Mutating a minibinder against a protein-tyrosine phosphatase

The target is a protein-tyrosine phosphatase from Anoxynatronum.

Target sequence: MKTILFVCTGNTCRSPMAAALLQGTLNRLGIGEDQISVLSAGIFASEGQPASFQAVEVMQEKELPLENHRSRRVTPRLLESADLIFTMTAAHRQSVLMMDAAAAGRVFTLTEYVTGDPEAGEVPDPFGGSVTVYRQTADYLETLIHQLALQLKERVVEGR

Starting binder sequence: NVIEEMREFLEEFLEEFREFLEERDIENAEEIMEQLEKIFEQMLEFMEEIQEEFDMSDESLFKLLKLLIYEFLSERFGDDEEAQEFFRKFLGI

All structures and mutation effects described here are computed predictions, not laboratory measurements.

The first design carries Glu71Ala, in the binder's third helix, and scores far below the starting sequence. Glu71 hydrogen-bonds to target Thr9 and His92 and rests against both. Alanine has neither the reach nor the polar group to do this, and the model can no longer place the binder with confidence, which suggests that this position is an anchor. The starting design remains the incumbent, the best so far and the basis for the next mutation.

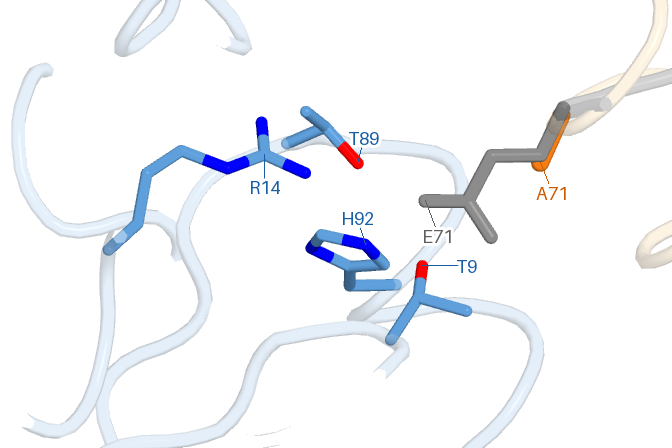
Glu71Ala laid onto the earlier design's pose, with the old side chain in gray, the new one in orange and target Thr9, Arg14, Thr89 and His92 in blue. Throughout, dashed lines are the polar contacts of just the one model drawn; the description keeps to bonds found in a majority of the models.

Phe46Asn, in the binder's second helix, ranks far better than the incumbent. The phenylalanine lies against target Phe44 and Arg73; asparagine keeps the first contact and turns the second into a hydrogen bond. Elsewhere, binder Ile39 moves from target Phe44 to Phe127, binder Gln35 reaches target Phe127 and Gly128, and binder Met56 and Lys63 leave target Met98. A small polar side chain may let the helix settle more favorably than a bulky ring does. This design becomes the incumbent.

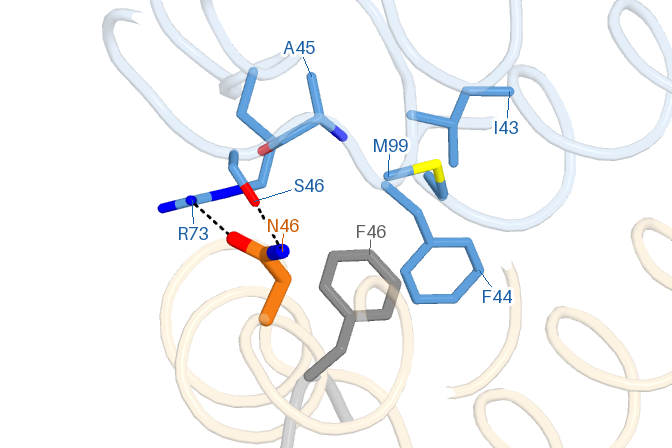
Phe46Asn with target Ile43, Phe44, Ala45, Ser46 and Arg73.

Glu49Gln + Ile50Ser + Phe54Trp, all in the second helix, is predicted to be very damaging. Without its charge, binder residue 49 loses its salt bridge to target Arg73, and serine at 50 no longer reaches target Phe44. Binder Asn46 also trades its hydrogen bond to Arg73 for one to the backbone of target Ala45. Tryptophan keeps the neighbors that Phe54 has, so the losses around target Arg73 and Phe44 are a plausible cause, though no mutation is isolated.

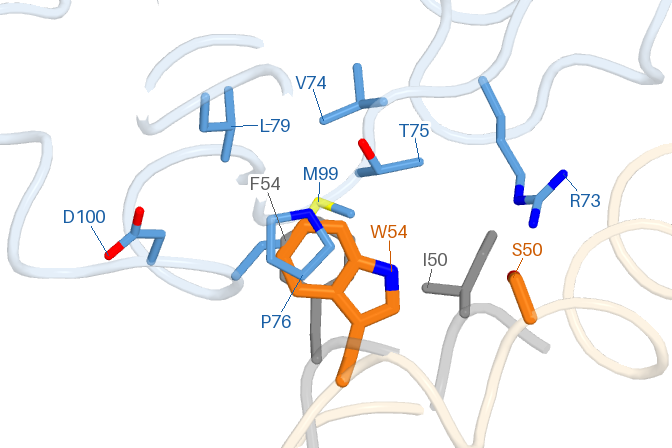
Phe54Trp and Ile50Ser with target Arg73, Val74, Pro76, Leu79 and Met99.

With Phe54Tyr alone, the design is less likely to bind, by the model. Binder Phe54 occupies a largely nonpolar patch formed by target Val74, Thr75, Pro76, Leu79 and Met99. The added hydroxyl hydrogen-bonds to the backbone of Val74 and Thr75, but packing against Val74 is lost. New hydrogen bonds are not automatically a gain, since a hydroxyl must give up water to enter such a site.

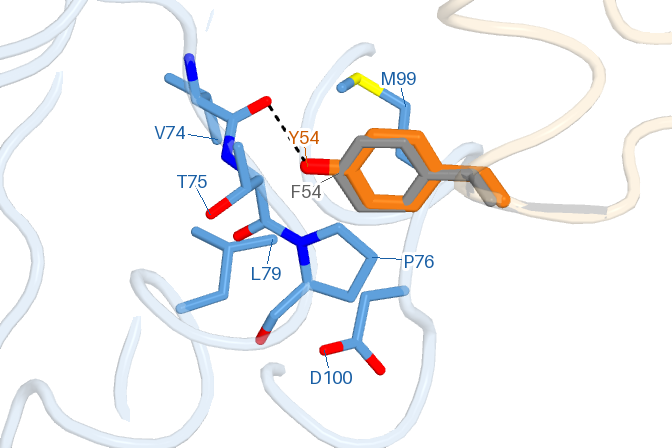
Phe54Tyr among target Val74, Thr75, Pro76, Leu79 and Met99.

Leu68Gln, in the third helix, scores about level with the incumbent. Leucine touches target Ile43 and Phe44, whereas glutamine keeps Phe44 and hydrogen-bonds to target Thr9 and Ser95. Binder Leu64 also loses touch with Ile43. The polar gains appear to offset the lost packing and no more, so the mutation is not kept.

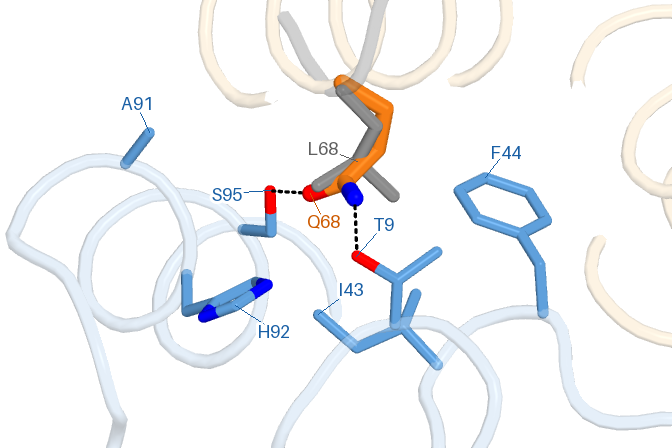
Leu68Gln with target Thr9, Ile43, Phe44 and Ser95.

Glu45Phe + Phe54Leu + Glu71Met, spread over the second and third helices, ranks far worse. In the incumbent, Glu45 hydrogen-bonds to target Ser46, Phe54 fills its nonpolar patch, and Glu71 now forms a salt bridge with target Arg14 and a hydrogen bond with target Thr89. The mutant yields no reliable complex, so its contacts cannot be read. The loss of the acid at 71 echoes Glu71Ala, although the other mutations may contribute.

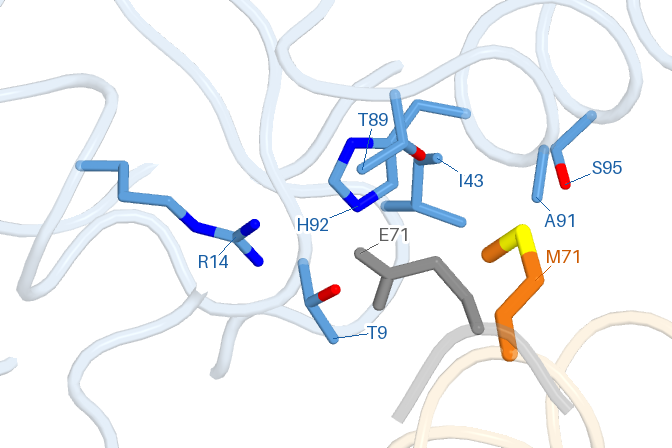
Glu71Met with target Thr9, Arg14, Thr89, Ala91 and His92.

The third-helix combination Leu68Glu + Glu71Tyr + Phe72Met scores far below the incumbent. Glu68 hydrogen-bonds to target Thr9 and Ser95, as glutamine does, but brings a charge next to target Phe44. Tyr71 touches only target Ala91, giving up the links to Arg14 and Thr89, and Met72 fails to hold the contact that Phe72 makes with target Phe127. The salt bridge from binder Arg76 to target Asp125 disappears too. Any of these changes could matter.

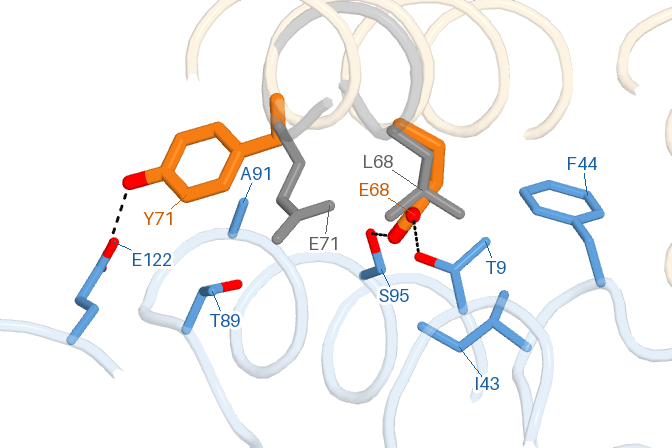
Leu68Glu and Glu71Tyr with target Thr9, Phe44, Thr89, Ala91 and Ser95.

Gln35Asn, in the second helix, is predicted to be tolerated, with no real gain. The shorter amide still lies against target Phe127 but no longer reaches Gly128, so that glycine contact seems to count for little. The incumbent keeps Gln35.

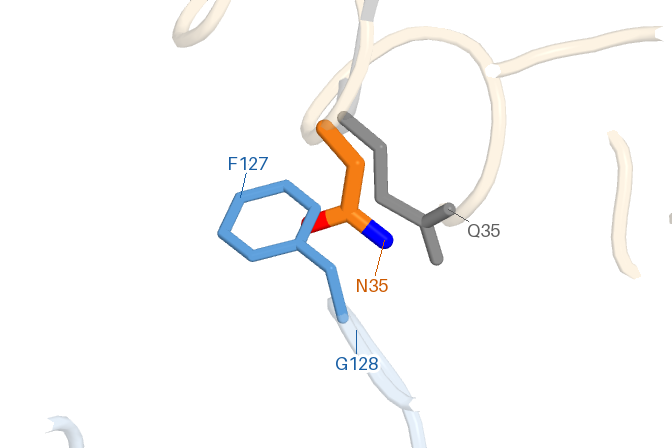
Gln35Asn beside target Phe127 and Gly128.

Glu49Asp, further along the same helix, leaves the ranking essentially unchanged. Aspartate gives up packing against target Arg73 while preserving the salt bridge, which suggests that charge matters more than length here. The mutation is not carried forward.

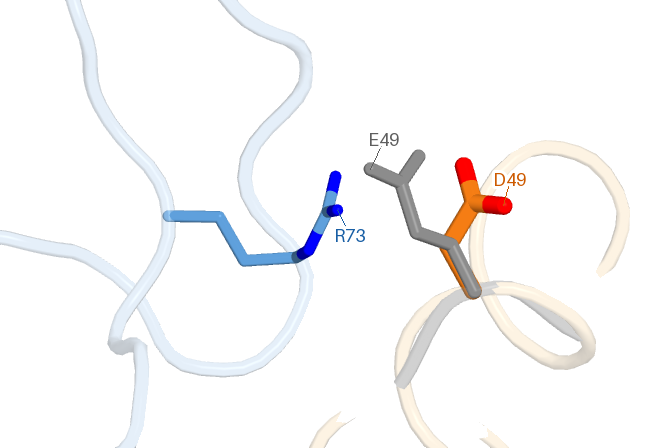
Glu49Asp beside target Arg73.

Ser60Ala + Glu71Tyr + Arg76Trp, in the third helix, makes the design much less likely to bind, by the model. Binder residue 60 only grazes target Met98 in either form. Tyr71 again retains just target Ala91. Trp76 leans on target Phe127, but sacrifices the arginine's hydrogen bond to that residue's backbone and its salt bridge to target Asp125. Binder Glu75 picks up target Arg14, apparently too little to make up for the polar contacts lost at 71 and 76.

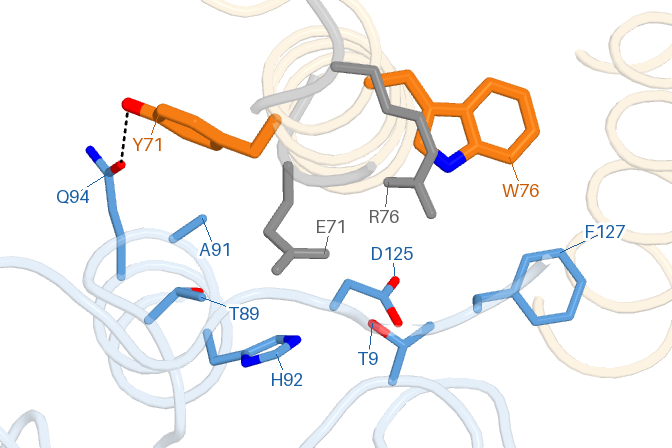
Glu71Tyr and Arg76Trp with target Thr89, Ala91, Asp125 and Phe127.

Glu75Asp, also in the third helix, scores on a par with the incumbent and is not adopted. Either acid hydrogen-bonds to the backbone of target Asp125. The shorter one loses contact with target Pro124, and the bond between binder Glu45 and target Ser46 also goes, at no evident cost.

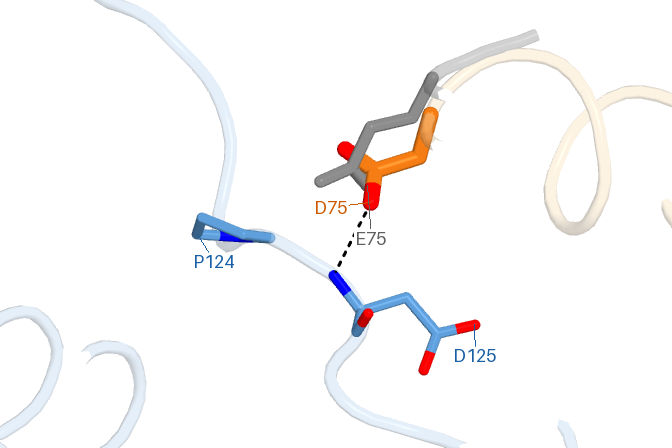
Glu75Asp beside target Pro124 and Asp125.

For Met47Gln, in the second helix, the prediction is neutral. Methionine rests against target Phe44, while glutamine only brushes it. Several other binder residues surround that ring, which may make this one contact dispensable. The incumbent stands.

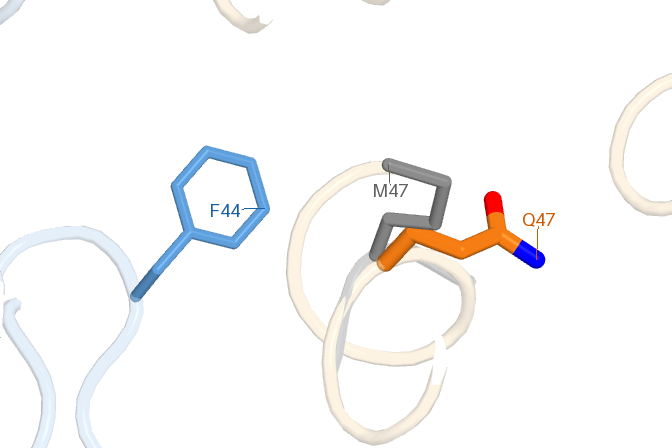
Met47Gln beside target Phe44.

Leu64Arg + Leu67Met + Glu75Ala, in the third helix, is predicted to be severely damaging. In the incumbent, Leu64 nestles among target Ile43, Phe44, Ser95 and Met99, Leu67 lies along target Ala91, Gln94 and Ser95, and Glu75 bonds to the backbone of target Asp125. No trustworthy arrangement emerges for the mutant. A charged arginine in the mostly hydrophobic surroundings of position 64 is a reasonable suspect, but it is not tested alone.

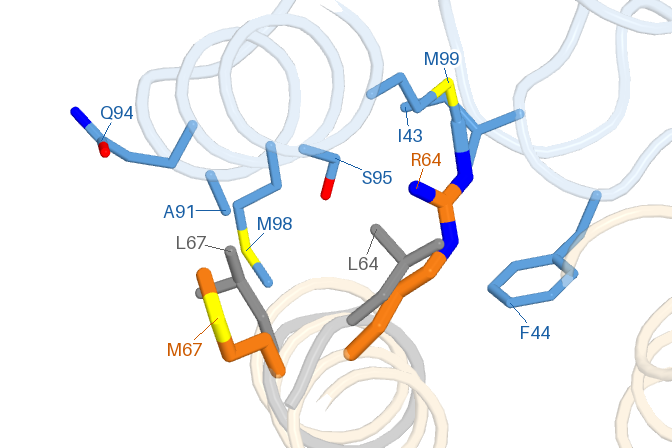
Leu64Arg and Leu67Met with target Ile43, Phe44, Gln94, Ser95 and Met99.

Lys38Gln + Ile50Val + Glu71Asp, involving both contact helices, scores above the incumbent. Gln38 touches target Phe127 and Val50 touches target Phe44 and Arg73, just as their predecessors do. Asp71 keeps the hydrogen bond to target Thr89, but loses the salt bridge to target Arg14 and sits near the like charge of target Glu122. Binder Glu75 now presses against target Asp125, another acid. These contacts do not explain the gain, and no single mutation can take the credit. All three pass into the new incumbent.

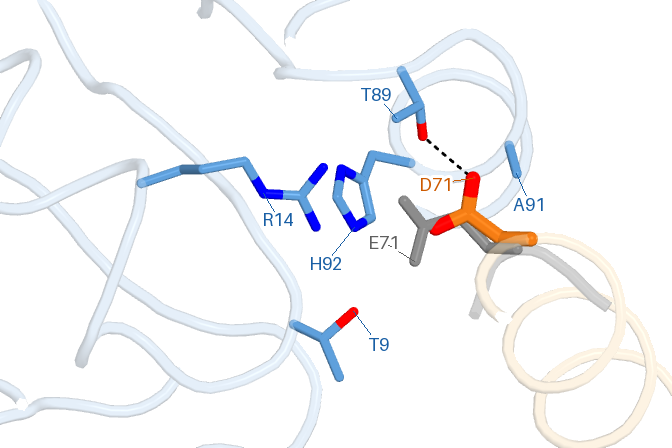
Glu71Asp with target Thr9, Arg14, Thr89, Ala91 and His92.

Glu53Asp, near the end of the second helix, ranks about the same as this new incumbent. The side chain exchanges a salt bridge with target Arg73 for contact with target Pro76, and binder Phe54 gains target Asp100. Binder Glu49 still pairs with the arginine, perhaps making a second acid partner unnecessary. Glu53 stays.

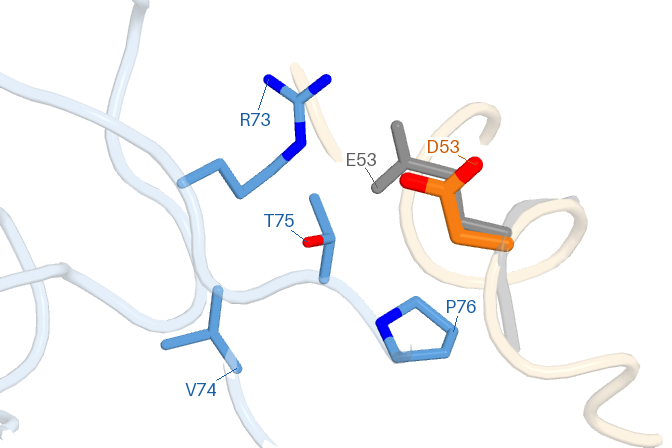
Glu53Asp with target Arg73, Val74, Thr75 and Pro76.

Glu53Asp + Phe54Tyr + Glu75Asp is predicted to be tolerated, without advantage. Here Asp53 both pairs with target Arg73 and touches target Pro76, Tyr54 again bonds to the backbone of target Val74 and Thr75, and Asp75 holds the backbone of target Asp125. Since Phe54Tyr alone ranks worse on the earlier incumbent, its cost seems to depend on the surrounding sequence. None of the three is kept.

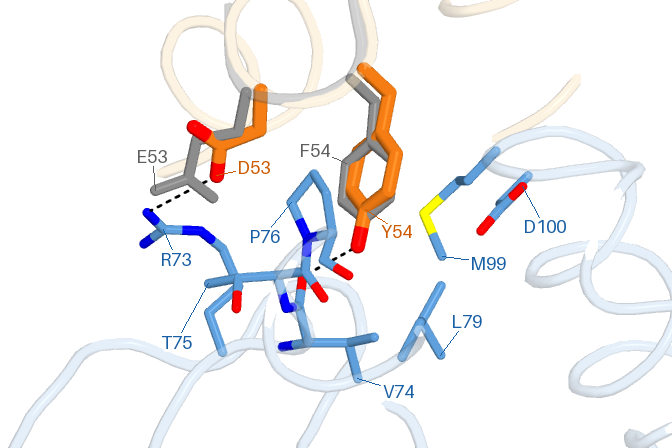
Phe54Tyr and Glu53Asp with target Arg73, Val74, Thr75, Pro76 and Met99.

Glu49Asp + Phe54Tyr + Leu68Gln ranks worse than the incumbent. Asp49 maintains its salt bridge to target Arg73, and Gln68 adds hydrogen bonds to target Thr9 and Ser95 while still touching Ile43 and Phe44. Tyr54 once more swaps packing on target Val74 for backbone hydrogen bonds. The earlier single mutations point toward the tyrosine, though they come from a different background. Once again, extra hydrogen bonds bring no predicted benefit.

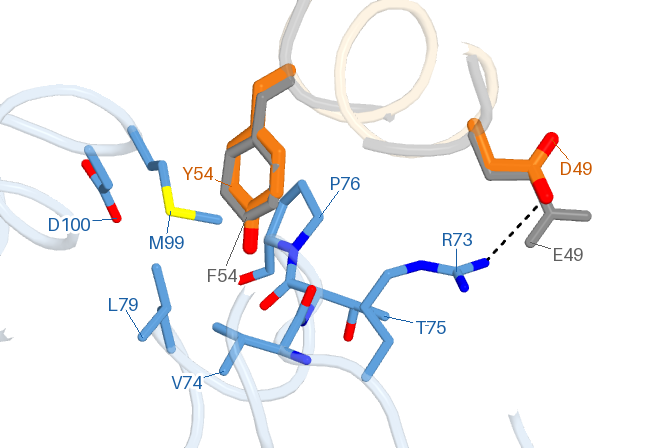
Phe54Tyr and Glu49Asp with target Arg73, Val74, Thr75, Pro76 and Met99.

Asn46Phe restores the starting residue in the second helix and scores far below the incumbent. Asn46 by now hydrogen-bonds to target Ser46, Arg73 and the backbone of Phe44, whereas the ring can only lean on Phe44 and Arg73. The binder shifts: its Ile39 returns to target Phe44, and its Gln35 and Gln38 come away from target Phe127. This reversal supports the idea that position 46 governs how the whole helix sits. Asn46 is retained.

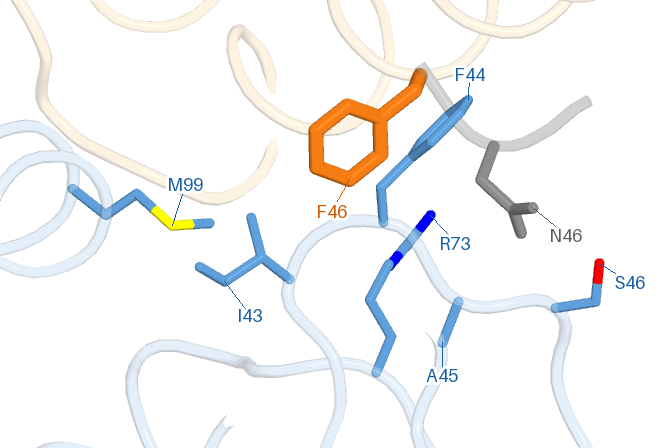
Asn46Phe with target Ile43, Phe44, Ala45, Ser46 and Arg73.

The best design overall is Lys38Gln + Phe46Asn + Ile50Val + Glu71Asp, which ranks far better than the start and has a confidently predicted interface.

Final binder sequence: NVIEEMREFLEEFLEEFREFLEERDIENAEEIMEQLEQIFEQMLENMEEVQEEFDMSDESLFKLLKLLIYDFLSERFGDDEEAQEFFRKFLGI

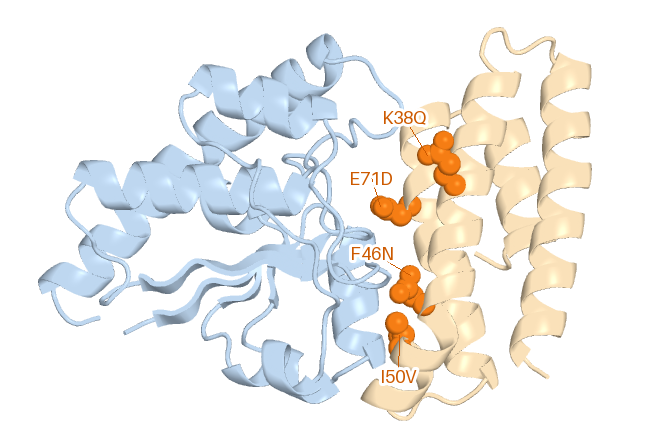
The whole final complex, with the target in pale blue, the binder in pale orange and the side chains that differ from the start as orange spheres.

Against this target, the predictions favor two polar anchors on the binder. At position 46 they strongly prefer asparagine to phenylalanine, probably because the small amide can hydrogen-bond to target Arg73 and the loop around Phe44. At position 71 they favor an acid that reaches target Thr89. Glutamate and aspartate both serve, while every design with alanine, methionine or tyrosine there ranks far worse, although only alanine is tested alone.

Around these anchors, the favored design keeps hydrophobic side chains at binder positions 50, 64 and 68 against target Phe44, and a phenylalanine at 54 in the patch by target Pro76 and Met99. It offers target Arg73 the acids at 49 and 53, meets target Phe127 with Gln35, Gln38, Ile39 and Phe72, and pairs target Asp125 with Arg76. The evidence for positions 50, 64, 72 and 76 comes only from combined mutations and is less certain.

Shorter side chains of the same chemistry at binder positions 35, 49, 53 and 75 are predicted to be tolerated, as is a lone glutamine substitution at 47 or 68. The predictions argue against a bulky ring at 46, against removing the acid at 71 and, more tentatively, against placing a charge at 64 or 68. They also give no reason to trade nonpolar packing for hydrogen bonds at 54 or 68, where the exchange is neutral at best.